A binder for pyridoxamine 5'-phosphate oxidase, worked through change by change

The target is pyridoxamine 5'-phosphate oxidase from Actinomycetes, an enzyme that helps make the active form of vitamin B6. The binder is a small protein of 92 residues. Every structure and every outcome here is computed: binding is judged from modelled complexes and the quality of their interfaces, and nothing has been measured in a laboratory.

Target sequence: MAEPPRPLKQRKTDALGRLETDKDLWIASGAAGGMATLVPLSFWWDGNRLFVATVRSNPTARNVDESATARVVLGHTRDVVLIDVDVVRLSSAEATERCAAQYAKKCGWDPLESSGYAFFQLTPSWIESWRELNEHADRKIMADGKWLV
Starting binder sequence: MSKKEKIKKEVAEVNAKYVRKLRSELEKIAKESKTPEEAIEKAEKLVKKIYKEVVKELKTNLKISKKKAKKLAKKFKSRQDIYLEDFIEDVQ

A model of the two together, with the target as the first chain:
């Protein structure tokens, strides 16, 4: 039996909890040519932005360099956190300053020590959160980069 | 469509167009250059040329000042500088 829908404040709290504790996300990207790319990446959340790393020549990196946007998902199909992000590629110096040590602490490896890896900064612009269908109508908890609660 | 949405859409289109151009031209430079030094020199010139094209296209298409177009091109400039650093590393 489905529980009552969570208040939006509780959905925000639960989404922030996933951002703090989950190690991996799914990231979807696309470019001219049609086929969507969907892959798992490890990430670190600094309280405002997510940071991911991947090989700079792979399809995901190429896609987000072109579009400067992506969509990420945390959780699972019955506890969804869906985030639209603006994407900025970081230099090695910027990554060292902003995220590399904390990413390595959280995720257990340092991409800057691997050839061909780059960090990307993901800034949420839109967030949806829902578990069961009774939460879907009111699923929006962030718009235009601002929390709605 | 609002003015903000039109600007955002134009910036996104220019970014995608010139990232594709930058990648394609850097690949050509790597294949056609005889030495790493030749490749790096050509890549540095390319980056300067493309930045000027981006600023000009934003200025023209949005009918704004050069100063405002440069402000809108800040993220692209940062990205192409990173592409140049990667290129220099890769050809050596």
């Amino acid at each position: 039996m489905a529980e009552p829908p969570r208040p939006l404040k509780q959905r925000k709290t639960d989404a922030l909890g996933r951002l703090e504790t989950d190690k991996d996300l799914w990231i979807a990207s696309g470019a001219a040519g049609g086929m969507a790319t969907l892959v798992p990446l490890s990430f670190w959340w600094d309280g405002n932005r997510l940071f991911v790393a991947t090989v700079r020549s792979n399809p995901t990196a190429r896609n987000v360099d072109e579009s400067a946007t992506a969509r990420v998902v945390l959780g699972h199909t019955r506890d969804v956190v869906l985030i639209d992000v603006d994407v900025v590629r970081l230099s090695s110096a910027e990554a060292t300053e902003r995220c590399a040590a904390q990413y390595a602490k959280k995720c257990g490896w340092d991409p800057l020590e691997s050839s061909g890896y780059a960090f990307f900064q993901l800034t949420p612009s839109w967030i949806e959160s829902w578990r069961e269908l009774n939460e879907h109508a009111d699923r929006k908890i962030m718009a235009d980069g601002k929390w709605l609660v | 469509m609002s003015k903000k949405e039109k600007i955002k859409k134009e910036v996104a289109e220019v970014n995608a167009k010139y990232v594709r151009k930058l990648r394609s031209e850097l690949e050509k430079i790597a294949k056609e250059s005889k030495t790493p030094e030749e490749a790096i020199e050509k890549a540095e010139k390319l980056v300067k040329k493309i930045y000027k094209e981006v600023v000009k296209e934003l200025k023209t298409n949005l009918k704004i000042s050069k100063k405002k177009a440069k402000k809108l091109a800040k993220k692209f400039k940062s990205r192409q500088d990173i592409y140049l650093e990667d290129f220099i590393e890769d050809v050596q």

The starting design touches the target through two of its helices, the first and the third. On helix 1, N15 hydrogen-bonds to the backbone of the target's D65 and E66, A16 and V19 rest against the same stretch, and R20 and R23 form salt bridges with the target's E66. R23 also lies close to the target's R62, which carries the same charge. On helix 3, R79 pairs with the target's D65, and Y83 hydrogen-bonds to it. K75 lies against the target's V88, and I82 covers the target's R89, L90 and S91. Near the end of the helix, D86 forms salt bridges with the target's R56 and R89, while the binder's E89 and D90 also reach R56. The binder thus offers mostly positive charge to an acidic patch and negative charge to a basic one. This design is the first reference.

Does K75Y/D86Y strengthen the predicted binding of the binder to the target? No, the modelled binding gets much weaker. In the reference, K75 lies against the target's V88, and D86 holds the target's R56 and R89 through salt bridges. With both residues turned to tyrosine, the model no longer places the binder with confidence, so no new contacts can be trusted. A likely contributor is the loss of D86's negative charge, since tyrosine cannot form a salt bridge with either arginine. The two changes come together, so their shares cannot be separated. The reference stays as it was.

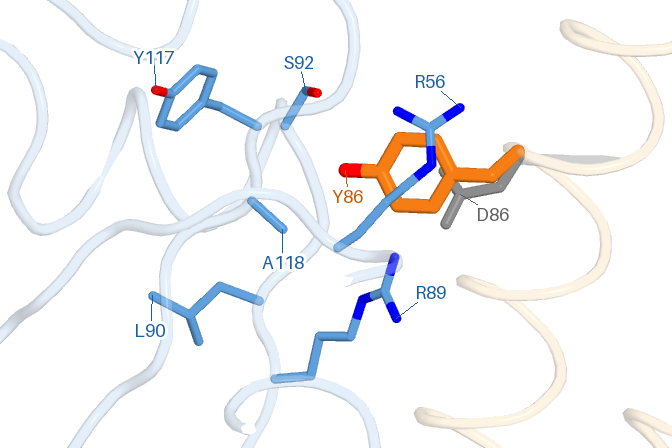
Close-up of D86Y laid onto the earlier design's pose, with the old side chain gray, the new one orange and the target's residues, including R56, R89 and L90, blue. The close-ups each come from a single predicted structure, whose polar contacts are dashed; the text counts only contacts that most of the models share.

What's the verdict on V19K/D86E? Unfavourable, with much weaker predicted binding. V19 rests on the target's D65 and E66, and D86 bridges to the target's R56 and R89. Neither replacement has an obviously wrong charge: lysine faces acids, and glutamate is still an acid. Yet the modelled pose is lost. Perhaps the extra length of both new side chains fits badly, but the contacts don't settle it. The reference is unchanged.

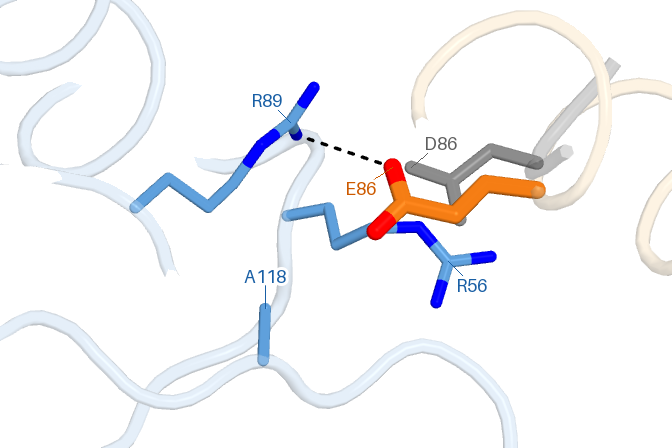
Close-up of D86E, with the target's R56, R89 and A118.

Does the R23K/I82Y variant bind the target less well than the reference, as predicted? Yes, much less well. R23 lies along the target's R62 and pairs with the target's E66, while I82 covers the target's R89, L90 and S91. Lysine keeps the positive charge at 23, and tyrosine at 82 is larger and more polar than isoleucine. The variant has no reliable placement on the target. The bulk of tyrosine may be too much where isoleucine fitted, though the pair leaves that open. The reference is kept.

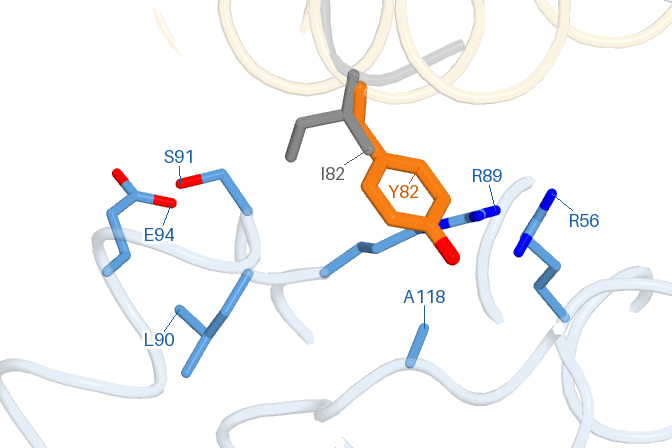
Close-up of I82Y laid onto the earlier design's pose, with the target's R56, R89, L90, S91, E94 and A118.

Does N15H/Y83S strengthen the predicted binding of the binder to the target? No, the computed binding gets much weaker. N15 hydrogen-bonds to the backbone of the target's D65 and E66, and Y83 both covers D65 and hydrogen-bonds to it. Once the two are changed, the model cannot settle on a pose. Serine is much smaller than tyrosine and has no aromatic ring, so it probably cannot cover D65 in the same way. What histidine adds or costs at 15 is not shown separately. The reference stands.

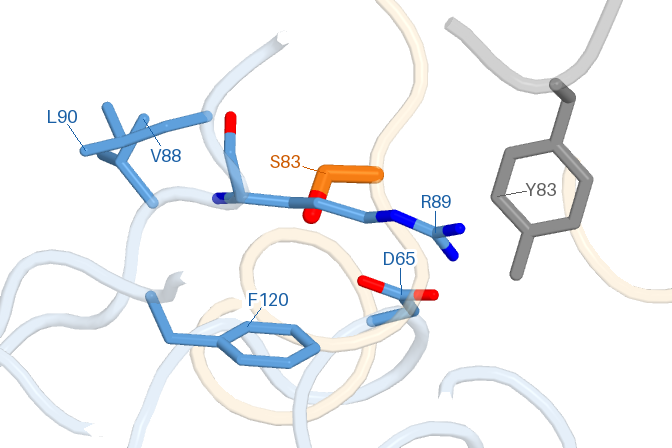
Close-up of Y83S laid onto the earlier design's pose, with the target's D65, V88, R89, L90 and F120.

What's the verdict on R79E/D86E? Unfavourable, with much weaker predicted binding. R79 forms a salt bridge with the target's D65, and D86 does so with the target's R56 and R89. D86E keeps its charge, but R79E reverses one, putting an acid where the reference had a base facing D65. Repulsion there is a reasonable inference for the failed pose, although D86E may contribute too. Neither change is carried forward.

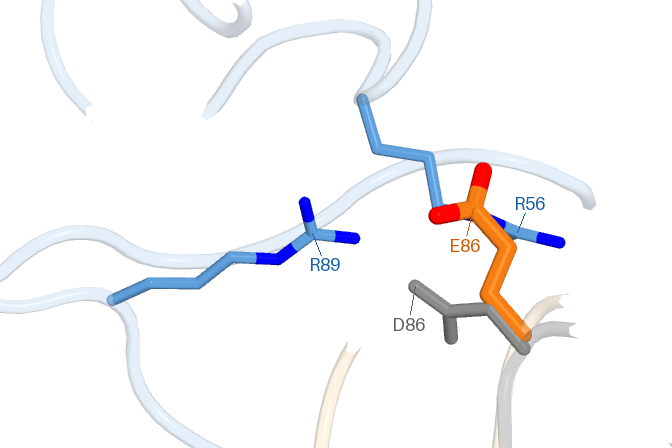
Close-up of D86E laid onto the earlier design's pose, with the target's R56 and R89.

Does the A12K/R79G variant bind the target less well than the reference, by prediction? Yes, much less well. A12 has no lasting contact with the target, whereas R79 covers the target's D65 and pairs with it. Glycine has no side chain to do either, and it also tends to loosen a helix. That could explain why the modelled complex falls apart, but A12K cannot be cleared of blame. The reference remains in place.

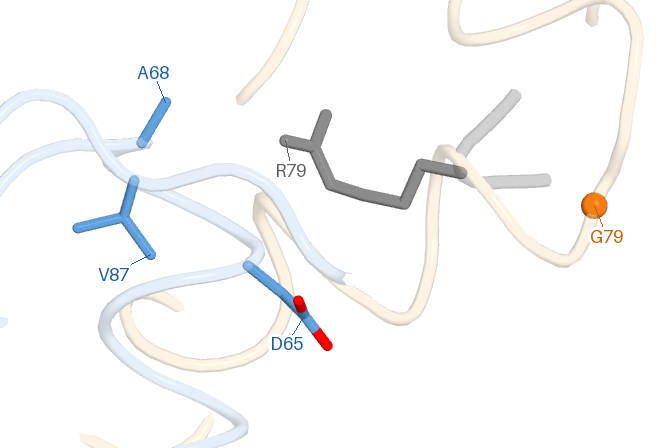
Close-up of R79G laid onto the earlier design's pose, with the target's D65, A68 and V87.

Does D86W/E89R strengthen the predicted binding of the binder to the target? No, the modelled binding gets much weaker. Both acids form salt bridges with the target's R56, and D86 reaches the target's R89 as well. Tryptophan is uncharged, and arginine at binder position 89 now brings a positive charge towards a positive residue. The loss of attraction to R56 is the likely trouble, and no dependable pose survives. The reference is still the starting design.

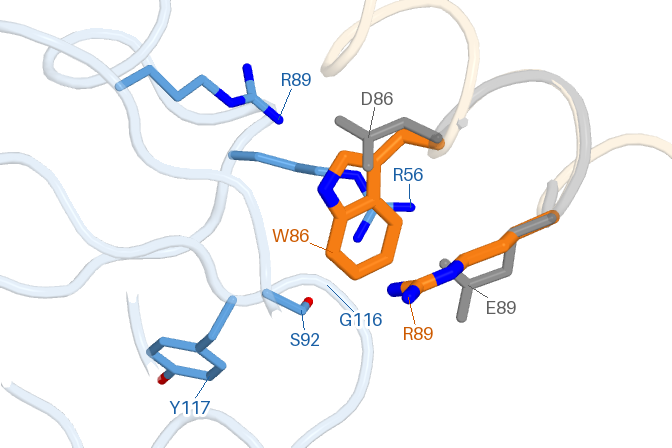
Close-up of D86W and E89R laid onto the earlier design's pose, with the target's R56, R89, S92, G116 and Y117.

What's the verdict on K68Q/S78R? Favourable: predicted binding improves. K68 touches nothing steadily on the target before or after the change. S78 only grazes the target's E94, but R78 forms a salt bridge with it and hydrogen-bonds to the backbone of the target's R89. It also comes near the target's R98, a like charge. The new contacts at 78 suggest that a long, positive side chain suits this spot beside an acid, though the changes were made together. Both are carried forward into the new reference.

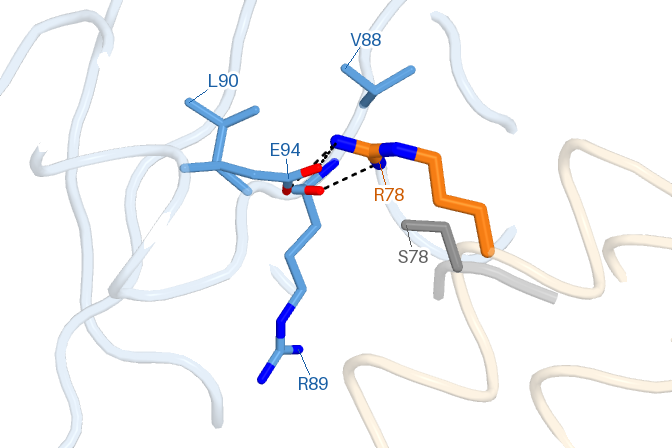
Close-up of S78R, with the target's V88, R89, L90 and E94.

Does the Y51F/R79I variant bind the target less well than the reference, as modelled? No, it is predicted to bind much better. Y51 lies on helix 2, away from the target, and F51 is no different. In the current reference, R79 makes only loose contact with the target's D65, A68 and V87; as isoleucine, it lies firmly against D65. Elsewhere, R23 gains a hydrogen bond to the backbone of the target's R62. A compact, greasy side chain may suit position 79 better than a charged one without a firm partner, but the contacts hardly account for so large a gain. Both changes join the reference.

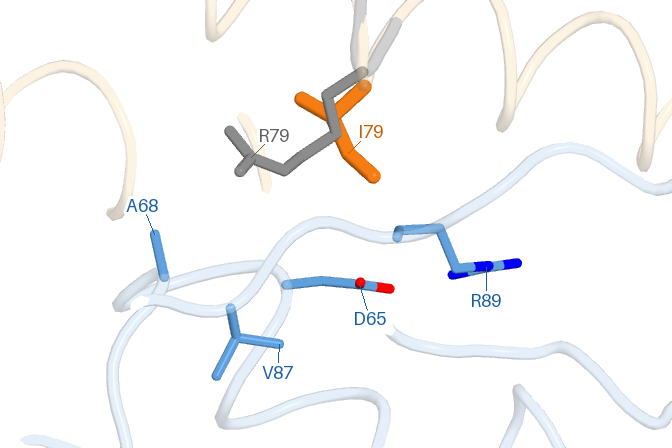
Close-up of R79I, with the target's D65, A68, V87 and R89.

Does E85Q/D86A strengthen the predicted binding of the binder to the target? No, the computed binding gets much weaker. E85 only brushes the target's S91, while D86 pairs with the target's R56 and R89. Both changes remove a negative charge, and the pose can no longer be trusted. Alanine is too short and too neutral to replace D86's salt bridges, which is the more probable cause. The reference keeps E85 and D86.

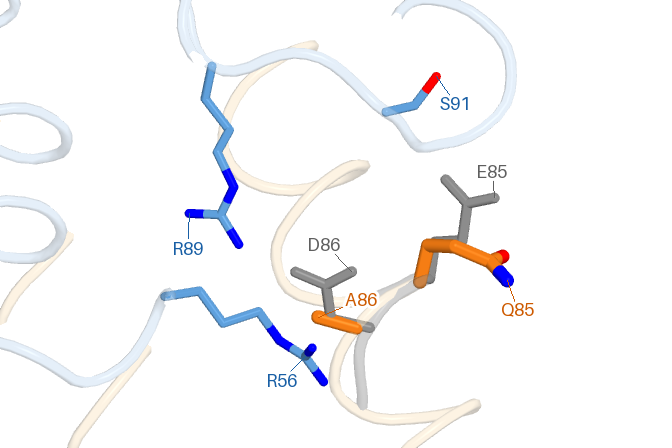
Close-up of E85Q and D86A laid onto the earlier design's pose, with the target's R56, R89 and S91.

What's the verdict on R78M/D90P? Unfavourable, with much weaker predicted binding. R78 pairs with the target's E94 and hydrogen-bonds to the backbone of the target's R89; D90 forms a salt bridge with the target's R56. Methionine and proline are both uncharged, so neither can restore those salt bridges, and proline also fits poorly within a helix. The model gives no dependable arrangement, and the reference is retained.

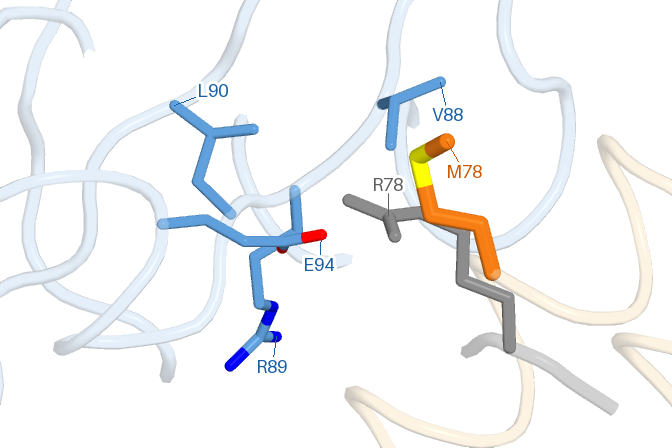
Close-up of R78M, with the target's V88, R89, L90 and E94.

Does the N15R/T35D variant bind the target less well than the reference, by prediction? No, it binds better. T35 lies in a loop away from the target, and D35 makes no lasting contact either. At 15, asparagine hydrogen-bonds to the backbone of the target's E66; arginine does so to both D65 and E66 and also lies against E66 and A68. Its longer, positive side chain plausibly suits this acidic stretch. Both changes are carried forward.

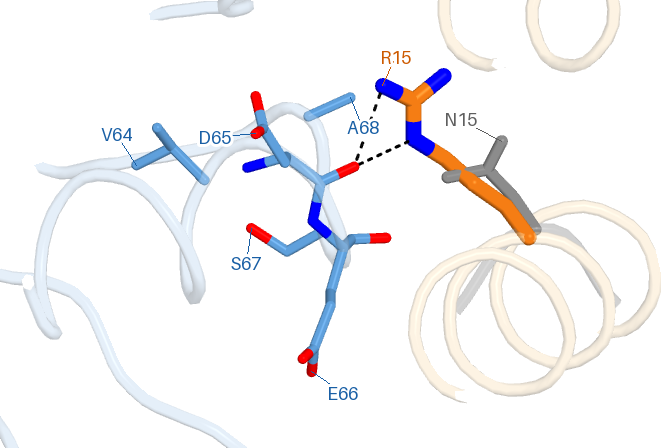
Close-up of N15R, with the target's V64, D65, E66, S67 and A68.

Does R23K/R78H strengthen the predicted binding of the binder to the target? No, the modelled binding gets weaker. K23 keeps the salt bridge with the target's E66 but no longer lies against the target's R62. H78 still hydrogen-bonds to the backbone of the target's R89 and to E94, but the salt bridge with E94 is gone. A16 also loses its contact with E66. The fit is consistent with arginine being the better base at one or both positions. The reference does not change.

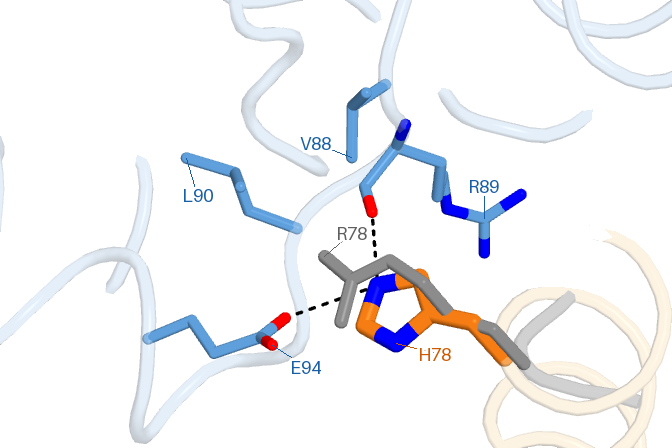
Close-up of R78H, with the target's V88, R89, L90 and E94.

What's the verdict on A16E/D90N? Unfavourable, with weaker predicted binding. A16 rests on the target's E66, and E16 sets a second negative charge close to it. D90 forms a salt bridge with the target's R56, which N90 replaces with a hydrogen bond. The charges now work against the complex at 16 and help it less at 90, a sensible reading of the drop, though not a division of it. The reference holds.

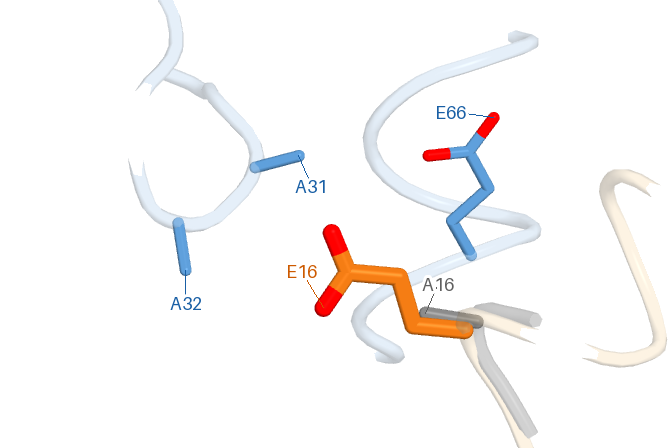
Close-up of A16E, with the target's A31, A32 and E66.

Does the R15Y/V19Y variant bind the target less well than the reference, as computed? Yes, much less well. R15 hydrogen-bonds to the backbone of the target's D65 and E66 and lies over E66 and A68, while V19 rests on D65 and E66. Two tyrosines bring more bulk at 19 and no positive charge at 15, and the binder loses its confident placement. Either effect might be responsible. R15 and V19 stay.

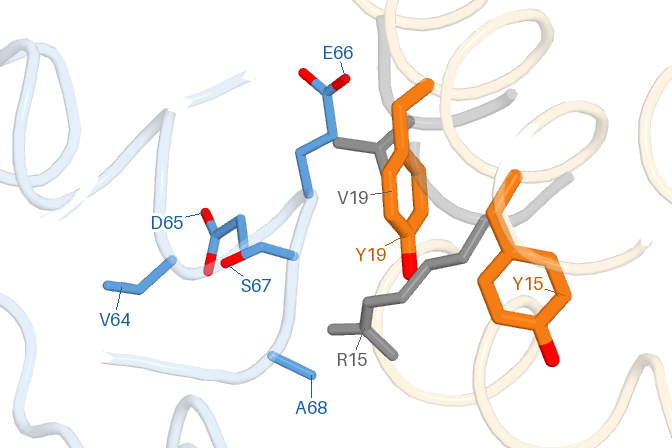
Close-up of R15Y and V19Y, with the target's V64, D65, E66, S67 and A68.

Does I82K/E85Q strengthen the predicted binding of the binder to the target? No, the computed binding gets weaker. K82 still covers the target's R89, L90 and S91, and even gains a salt bridge with the target's E94. Q85 loses E85's faint touch on S91. The listed contacts therefore don't explain the decline; one possibility is that a charged lysine is less at home than isoleucine against this surface. The reference is untouched.

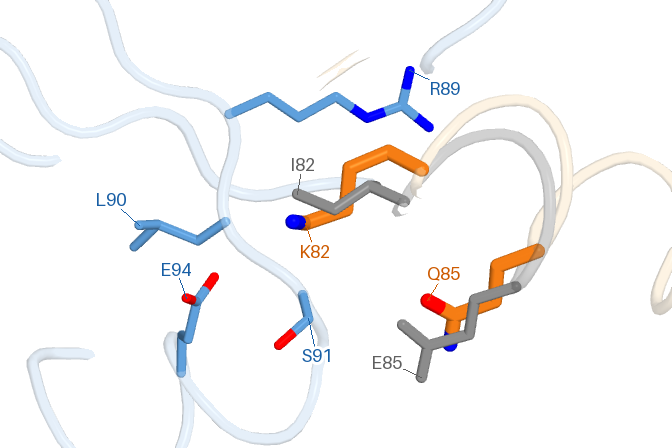
Close-up of I82K and E85Q, with the target's R89, L90, S91 and E94.

What's the verdict on A12P/R78L? Unfavourable, with weaker predicted binding. Position 12 grazes the target's E66 with either residue. At 78, leucine makes no lasting contact, so the salt bridge with the target's E94 and the hydrogen bond to the backbone of R89 both vanish. An uncharged side chain cannot replace that salt bridge, which probably matters here, but proline in helix 1 may also do harm. Neither change is kept.

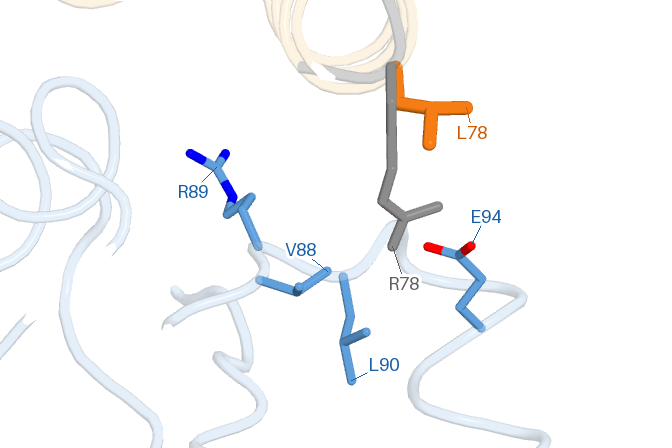
Close-up of R78L, with the target's V88, R89, L90 and E94.

Does the A12S/Y83L variant bind the target less well than the reference, by prediction? Yes, less well. S12 loses A12's slight touch on the target's E66. Y83 hydrogen-bonds to the target's D65 and covers it, whereas L83 only skims D65 and R89. Around them, R23 trades its salt bridge with the target's E66 for one with D65 and nears the target's R89, a like charge; the binder's E89 gains a salt bridge with R56, and I82 leaves S91. Leucine's inability to hydrogen-bond to D65 is a likely part of the loss. The reference remains.

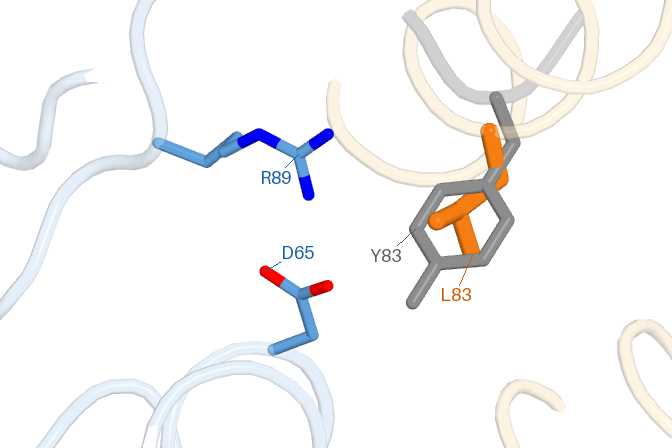
Close-up of Y83L, with the target's D65 and R89.

The best design overall is therefore the reference reached with N15R/T35D, which also carries K68Q/S78R and Y51F/R79I. It is predicted to bind far better than the starting design, with a confidently modelled interface.

Final binder sequence: MSKKEKIKKEVAEVRAKYVRKLRSELEKIAKESKDPEEAIEKAEKLVKKIFKEVVKELKTNLKISKKQAKKLAKKFKRIQDIYLEDFIEDVQ

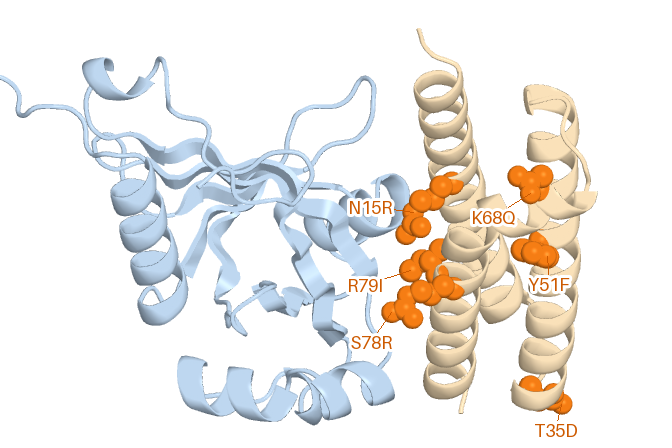
The whole final complex, with the target pale blue, the binder pale orange and the side chains that differ from the start shown as orange spheres.

What, then, does this target want from a binder? The predictions favor positive side chains facing its acidic stretch at D65 and E66: arginine at binder positions 15, 20 and 23, with small A16 and modest V19 between them. Position 20 was never varied, so its case rests on contacts alone. Lysine at 23 appears only in losing pairs, as do glutamate at 16 and lysine or tyrosine at 19.

On helix 3, the predictions favor arginine at 78, near the target's E94; methionine, histidine and leucine there all come with weaker predicted binding. They favor isoleucine at 79 over arginine, with glutamate and glycine in losing pairs, and isoleucine at 82 over tyrosine or lysine. Y83 seems worth keeping for its ring and its hydrogen bond to D65, since serine and leucine both accompany losses.

Towards the target's R56 and R89, the binder should stay acidic. D86 is the firmest case: tyrosine, glutamate, tryptophan and alanine all coincide with a lost pose, so even the same charge on a longer side chain is suspect. D90 looks useful as well, and a positive residue at 89 is best avoided. Since every variant joined two changes, these are well-supported leanings, not isolated proofs.